# Mutational analysis of a minibinder against a Bacteroidota HPt domain-containing protein

Target sequence (possibly a single domain of the protein): MNCKEAKSTNNMKGKLYDLSQVKMFLGNDKQQLGNMISIFVSETPLMIQALNDNMQSYNLDEVRFYAHKLKSSIDLFQINGLQQDIRSLEKLAGEKNNVATIQQYVSDITNTLEVVIEEIRKEA

Starting minibinder, 75 residues: MDVVDEVKEMIRSGEIKNPGDLEYYLNYLKRKKTLEELKQDYIALIKEILSSEEDLGDYLEVVMKKYYEVVAEMQ

Folding the sequences together gives this model.
Amino acid sequence: MNCKEAKSTNNMKGKLYDLSQVKMFLGNDKQQLGNMISIFVSETPLMIQALNDNMQSYNLDEVRFYAHKLKSSIDLFQINGLQQDIRSLEKLAGEKNNVATIQQYVSDITNTLEVVIEEIRKEA
Amino acid sequence: MDVVDEVKEMIRSGEIKNPGDLEYYLNYLKRKKTLEELKQDYIALIKEILSSEEDLGDYLEVVMKKYYEVVAEMQ
């Protein structure tokens, strides 16, 4: 805990995502930006459910599959808290070792994604 | 047949095996279509990549790049 450091650098809570890359690719086309956000908001909860269901069933190949799929959305929206975590999850699920660690990654990633979904919905 | 269906079939058949193969096909489409048609095709591909139950994520960067190029040319 670094209250003094947080106070000096805590101007605002930073967003967990950054739309700059999407906006650059779309050339400031607001309709298509809204479309991309809509896809993320509608599809990501399904991937979260799939991650959780497959983790509970120890279907680690499917955990790896959905981690790989989520990587695209995480990179597209620059979800900086998750870019490395999702890659670690994908790798570990493919190795099929450290099930407790895999579960922790799934939990942390899905919890963060739920927050991102709610925040990015406001941008549409 | 729309471009999304065609790309997915080419991936299933092994004609497209990596993002470079897809880029080659998308460059071919640029010779055949108007900028507006390309814009719609590329956005449909992006939507499919993000929503498909198939693992298409490796193709996203190439399609986004091509989409941006079309939008920039239309400006």

The site lay on helices of the target and comprised nonpolar residues (M24, F25, L26, M36, I39, F65, L76, F77) and polar or charged ones (Q21, Q32, N35, E43, H68, K69, S72, S73, D75). All structures and binding effects described here were computed, not measured. Each mutant was made from the template, meaning the best design up to that point, and all mutations were in the binder.

## Binder helices 3 and 4

The first mutant combined K39R in helix 3 with Y68M in helix 4. The starting design could not be placed reliably on the target, so neither original residue had assignable contacts. The pair was computed to be neutral and was not retained. The binding mode remained uncertain.

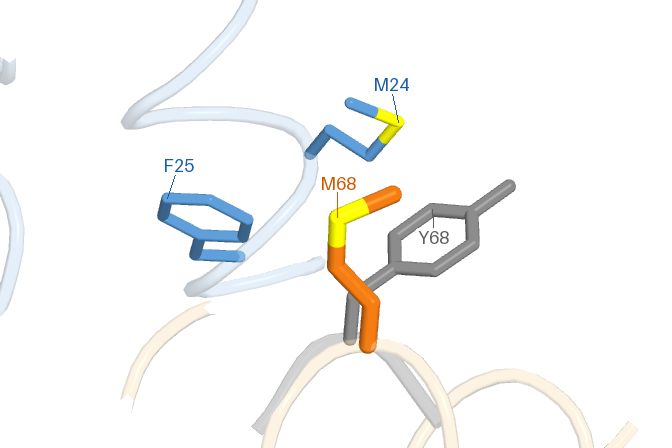
Y68M near target M24 and F25, with the earlier binder overlaid on the new pose (old side chain gray, new side chain orange, target residues blue). Only one of the repeated predictions is pictured each time, with dashes for its possible hydrogen bonds; only those that persist from model to model count as bonds in the text.

D58N removed a negative charge from helix 4, again at a position with no known partners. This mutant was inferior by the score. It also lacked a dependable pose, leaving no structural explanation.

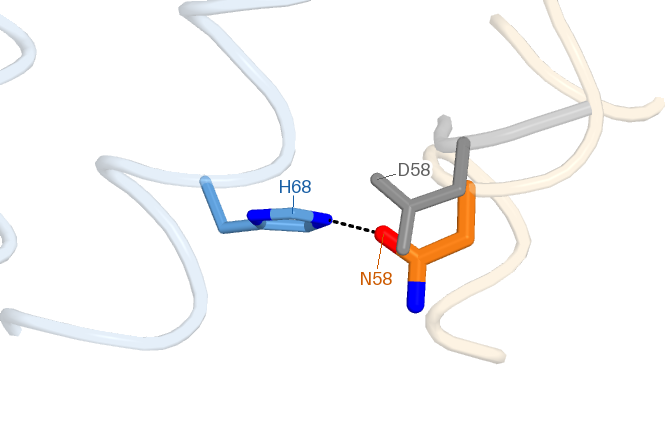
D58N beside target H68.

K39Y replaced the lysine, whose contacts were still undefined, with an aromatic residue. The mutation was predicted to weaken binding, but the complex was too uncertain to show why.

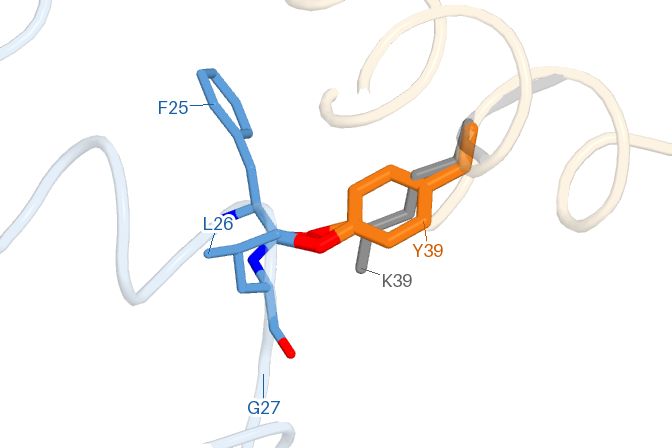
K39Y near target F25, L26 and G27, with the earlier binder overlaid on the new pose.

S51K put a long, positively charged side chain in place of a helix 3 serine with no assignable partner. The modelled interface improved, and this mutant became the template. The binder now adopted a defined pose, with K51 resting against target E43. Attraction between their opposite charges may have helped.

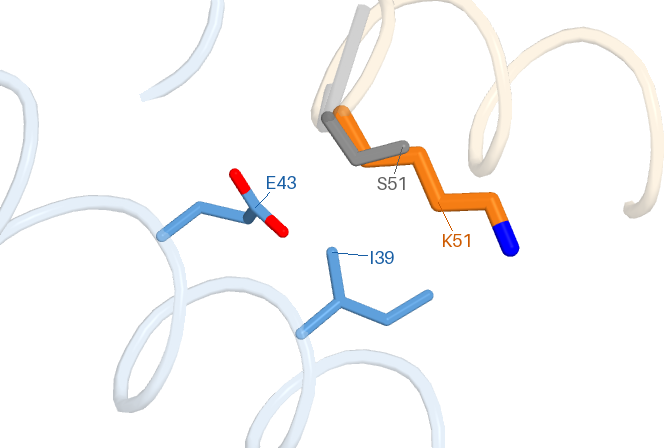
S51K with target I39 and E43.

## The nonpolar surface around target F25, I39 and L76

K47M and Y67L were introduced together. In helix 3, K47 had hydrogen-bonded to target Q32 and lain against M36 and I39, while in helix 4, Y67 had contacted target F25 and hydrogen-bonded to its backbone. The pair was computed to be highly favorable, and both mutations were carried forward. M47 packed against target Q32, N35, M36 and I39, and L67 stayed on target F25. Binder L50 also reached target S72, whereas binder I46 left target F25. Removing a charge from a nonpolar patch plausibly outweighed the lost hydrogen bonds, although neither mutation was tested alone.

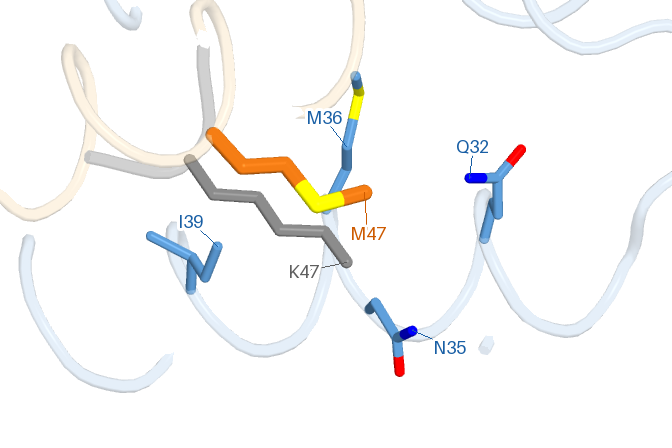
K47M among target Q32, N35, M36 and I39.

L67A shortened the leucine that lay against target F25. The change was computed to be unfavorable. Alanine still touched that residue, and contacts appeared from binder I46 to target F25 and from binder M64 to target L76. A methyl group probably covered too little of the aromatic ring.

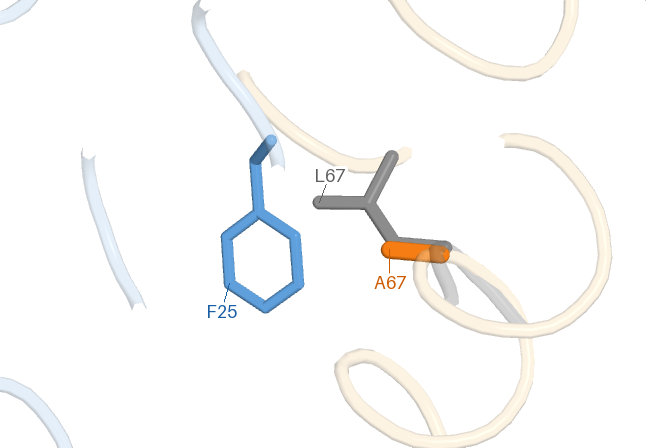
L67A beside target F25.

The next mutant carried M47I and L50N, both in helix 3. M47 had spanned target Q32, N35, M36 and I39, and L50 had sat against target S72, S73 and L76. The modelled interface deteriorated sharply, and the binder could no longer be placed with confidence. Either a β-branched residue at 47 or a polar amide at 50 could have disrupted the nonpolar packing.

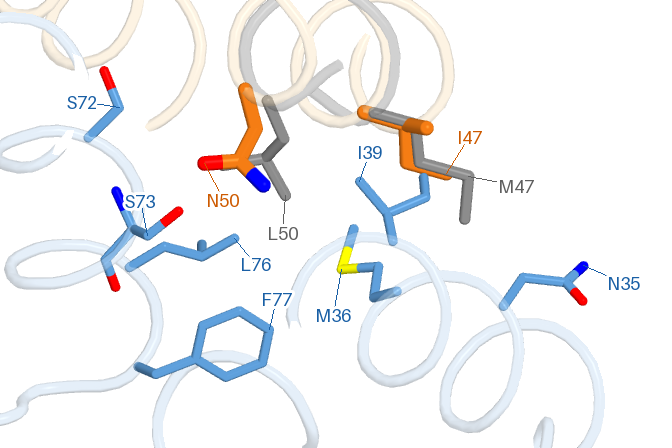
L50N and M47I overlaid on the template's pose, with target N35, M36, I39, S72, S73, L76 and F77.

Q40N shortened a helix 3 glutamine that had hydrogen-bonded to target Q32. It was predicted to be tolerated, with no change of template. N40 made no persistent contact, while binder V71 gained one with target M24. The hydrogen bond therefore appeared dispensable, or was offset by the new packing.

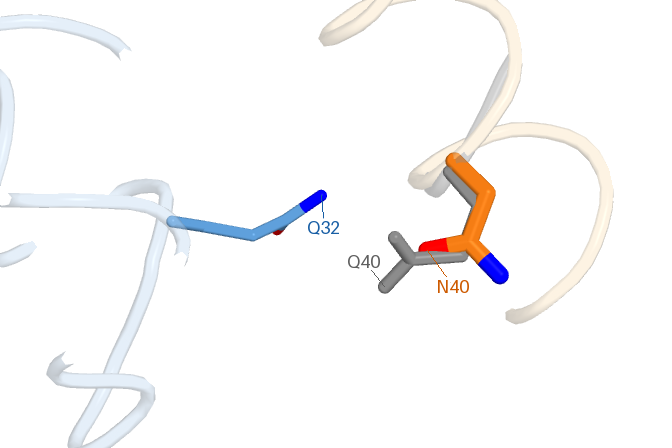
Q40N near target Q32.

L67K placed a charged residue where leucine had covered target F25. Binding was predicted to weaken greatly. K67 still contacted target F25 and added a hydrogen bond to its backbone, but binder I46 and L50 lost their contacts with target L76 and S72, respectively. The cost of partly burying a charge probably exceeded the value of that bond.

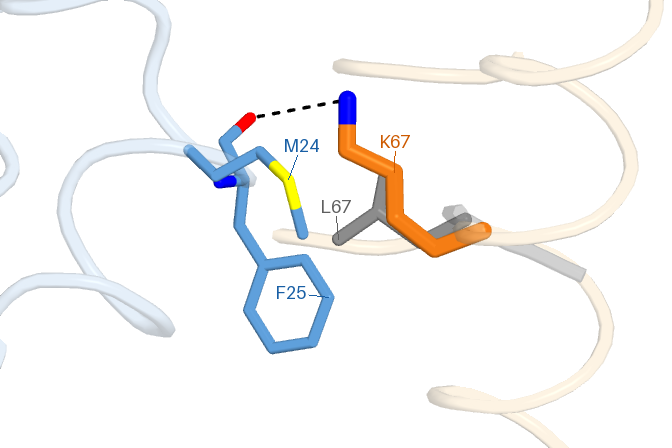
L67K with target M24 and F25.

## The polar rim and neighboring helical contacts

Q40I and D58Q altered two hydrogen-bonding residues, which had engaged target Q32 and H68, respectively. The combination was predicted to be severely damaging. Neither replacement kept a stable contact. Because Q40N had been tolerated and D58N had been unfavorable in the starting design, loss of the carboxylate was a plausible cause, though an effect of isoleucine at 40 could not be excluded.

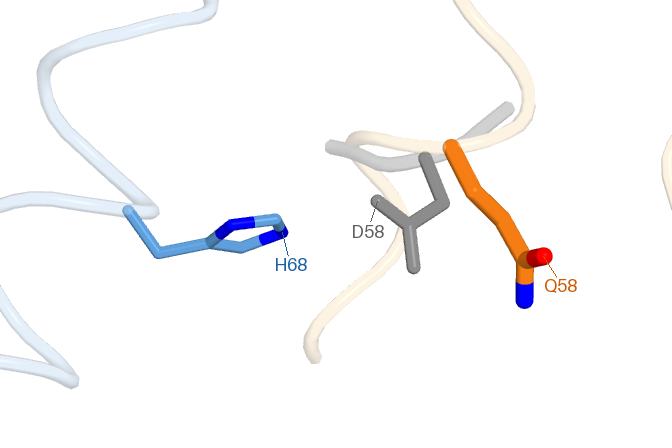
D58Q near target H68.

S52A removed a hydroxyl in the loop between helices 3 and 4, where the serine's backbone had hydrogen-bonded to target K69. The score was essentially unchanged, and the template was kept. A52 made backbone hydrogen bonds to target E43 and K69 and touched the target's L46 and M47. Binder K51 gained a backbone bond to target K69 but left target I39, and binder D55 lost its hydrogen bond and packing with target H68. These gains and losses may have cancelled.

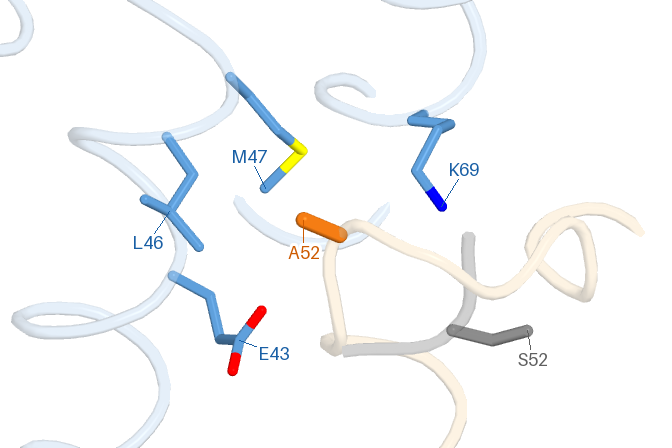
S52A with target E43, L46, M47 and K69, with the earlier binder overlaid on the new pose.

L50V and M64A reduced two nonpolar side chains. L50 had contacted target S72, S73 and L76, and M64, in helix 4, had contacted target Q21 and F25. The mutant was far inferior by the score and had no reliable binding mode. Loss of packing volume was the likely cause, but the two contributions could not be separated.

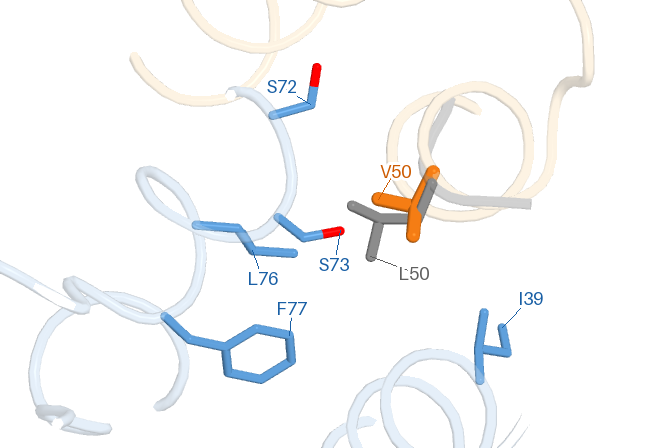
L50V with target I39, S72, S73, L76 and F77.

I43L moved the branch point of a helix 3 side chain that had rested on target L26 and Q32. This mutation was computed to be unfavorable. L43 retained only target L26, although binder K39, Y68 and V71 gained contacts with the target's F25 backbone, Q21 and M24, respectively. The shape of isoleucine may have fitted this position more closely.

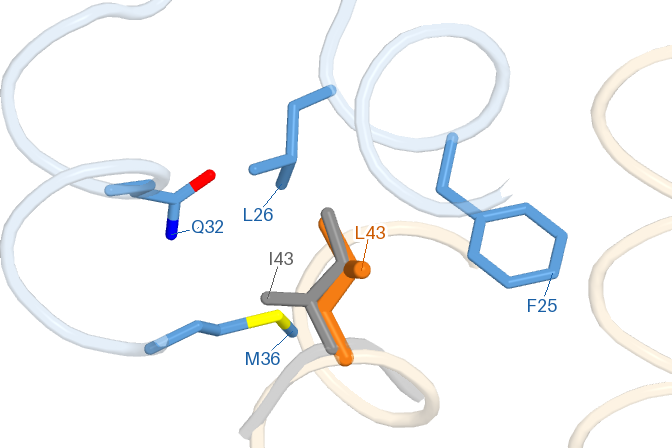
I43L among target F25, L26, Q32 and M36.

E53Q neutralized a loop glutamate that had only grazed target F65 and K69. Predicted binding hardly changed, and the mutation was not adopted. Q53 remained at the fringe of those residues and of target E43, suggesting that its charge mattered little.

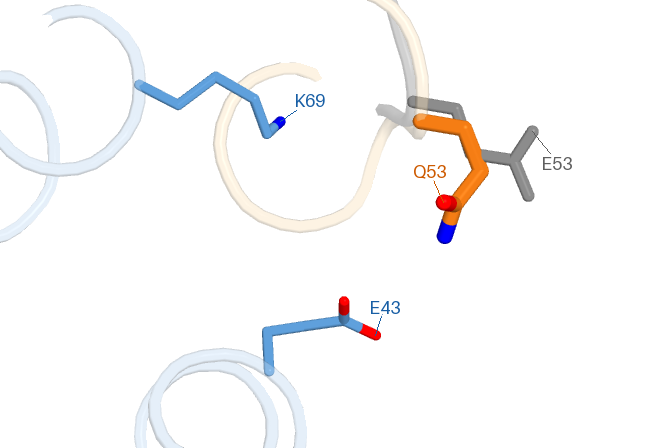
E53Q near target E43 and K69.

T34S changed a loop residue with no lasting target contact, and the accompanying K51S restored the original serine where lysine had lain against target I39 and E43. The pair was predicted to be tolerated, and the template kept T34 and K51. S34 made no stable contact, and S51 only brushed the lysine's former partners. K51 had perhaps become less important once M47 and L67 were present.

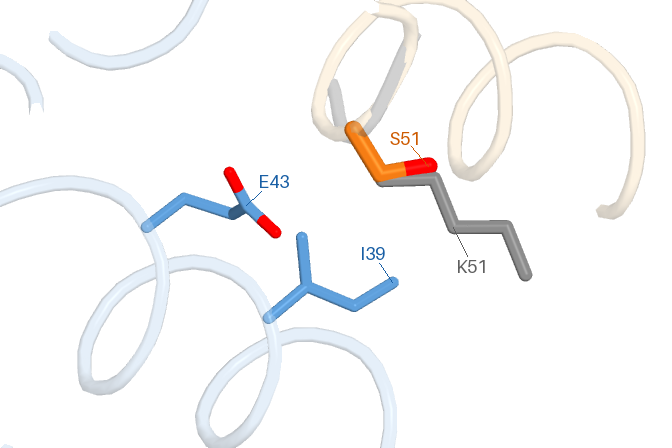
K51S with target I39 and E43.

## The surface around target S72 and L76

L50W substituted a bulky indole for the leucine seated against target S72, S73 and L76. The modelled interface deteriorated markedly. W50 contacted target M36, I39, F40, S72, L76 and F77 and hydrogen-bonded to S73, and binder Y68 reached target Q21. However, binder Q40, I46 and M47 lost their interactions with target Q32, L76 and I39, respectively. The large ring probably made its own contacts at the expense of the rest of helix 3.

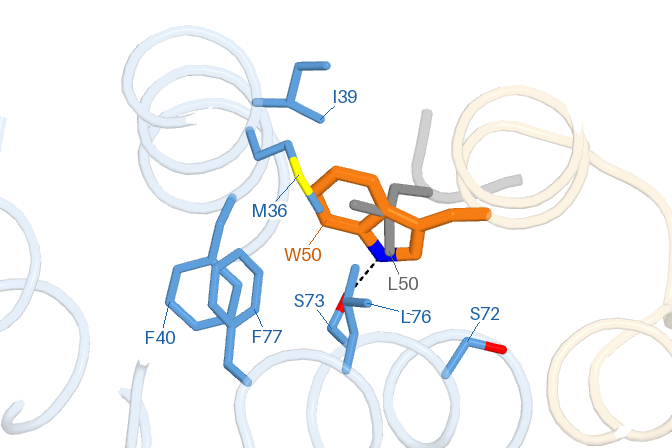
L50W among target M36, I39, F40, S72, S73, L76 and F77.

L60F introduced an aromatic ring in helix 4, where leucine had touched only target S72. It was predicted to strengthen binding and was retained. F60 lay across target S72, D75 and L76. In addition, binder K39 hydrogen-bonded to the backbone of target F25, and binder M64 and Y68 packed against target L76 and Q21, respectively. The ring apparently filled available space without displacing its neighbors.

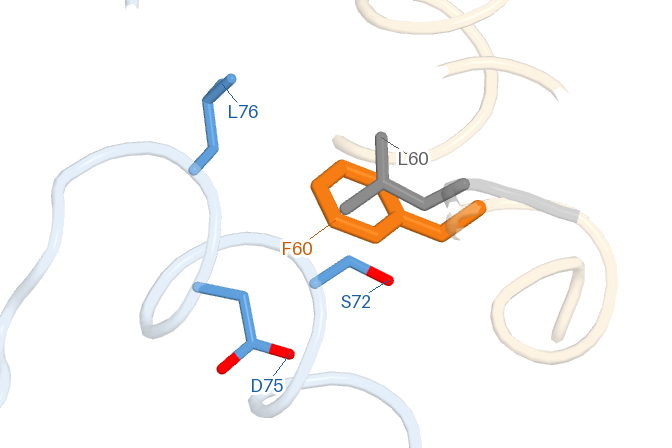
L60F with target S72, D75 and L76.

## The complete interface

The best design carried K47M, S51K, L60F and Y67L. It was far superior to the starting design by the score, and its interface was modelled with confidence.

Final sequence: MDVVDEVKEMIRSGEIKNPGDLEYYLNYLKRKKTLEELKQDYIALIMEILKSEEDLGDYFEVVMKKLYEVVAEMQ

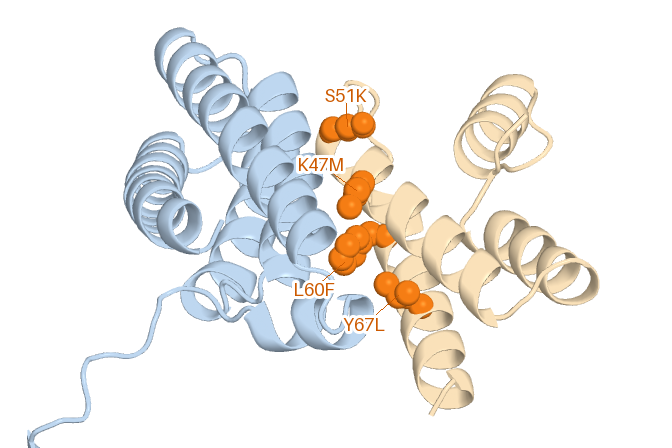
The final complex, with the target pale blue, the binder pale orange and side chains that differ from the start shown as orange spheres.

The predictions favored a closely fitted nonpolar face across two binder helices. On helix 3, this meant isoleucine at 43 against target L26, isoleucine at 46 against target L76, methionine at 47 over target M36 and I39, and leucine at 50 between target I39, S72, S73 and L76. On helix 4, it meant phenylalanine at 60 over target S72, D75 and L76, with binder M64, L67, Y68 and V71 gathered around target F25.

At the rim, the models appeared to prefer aspartate at 58 facing target H68. Lysine at 51, near target E43, helped early but seemed dispensable later, and positions 40, 52 and 53 accepted conservative changes. The predictions disfavored alanine and especially lysine at 67, leucine at 43 and tryptophan at 50. Smaller or polar residues at 50 also fared poorly, though only in double mutants. Overall, an added contact or hydrogen bond was not predicted to compensate for disturbing the surrounding nonpolar packing.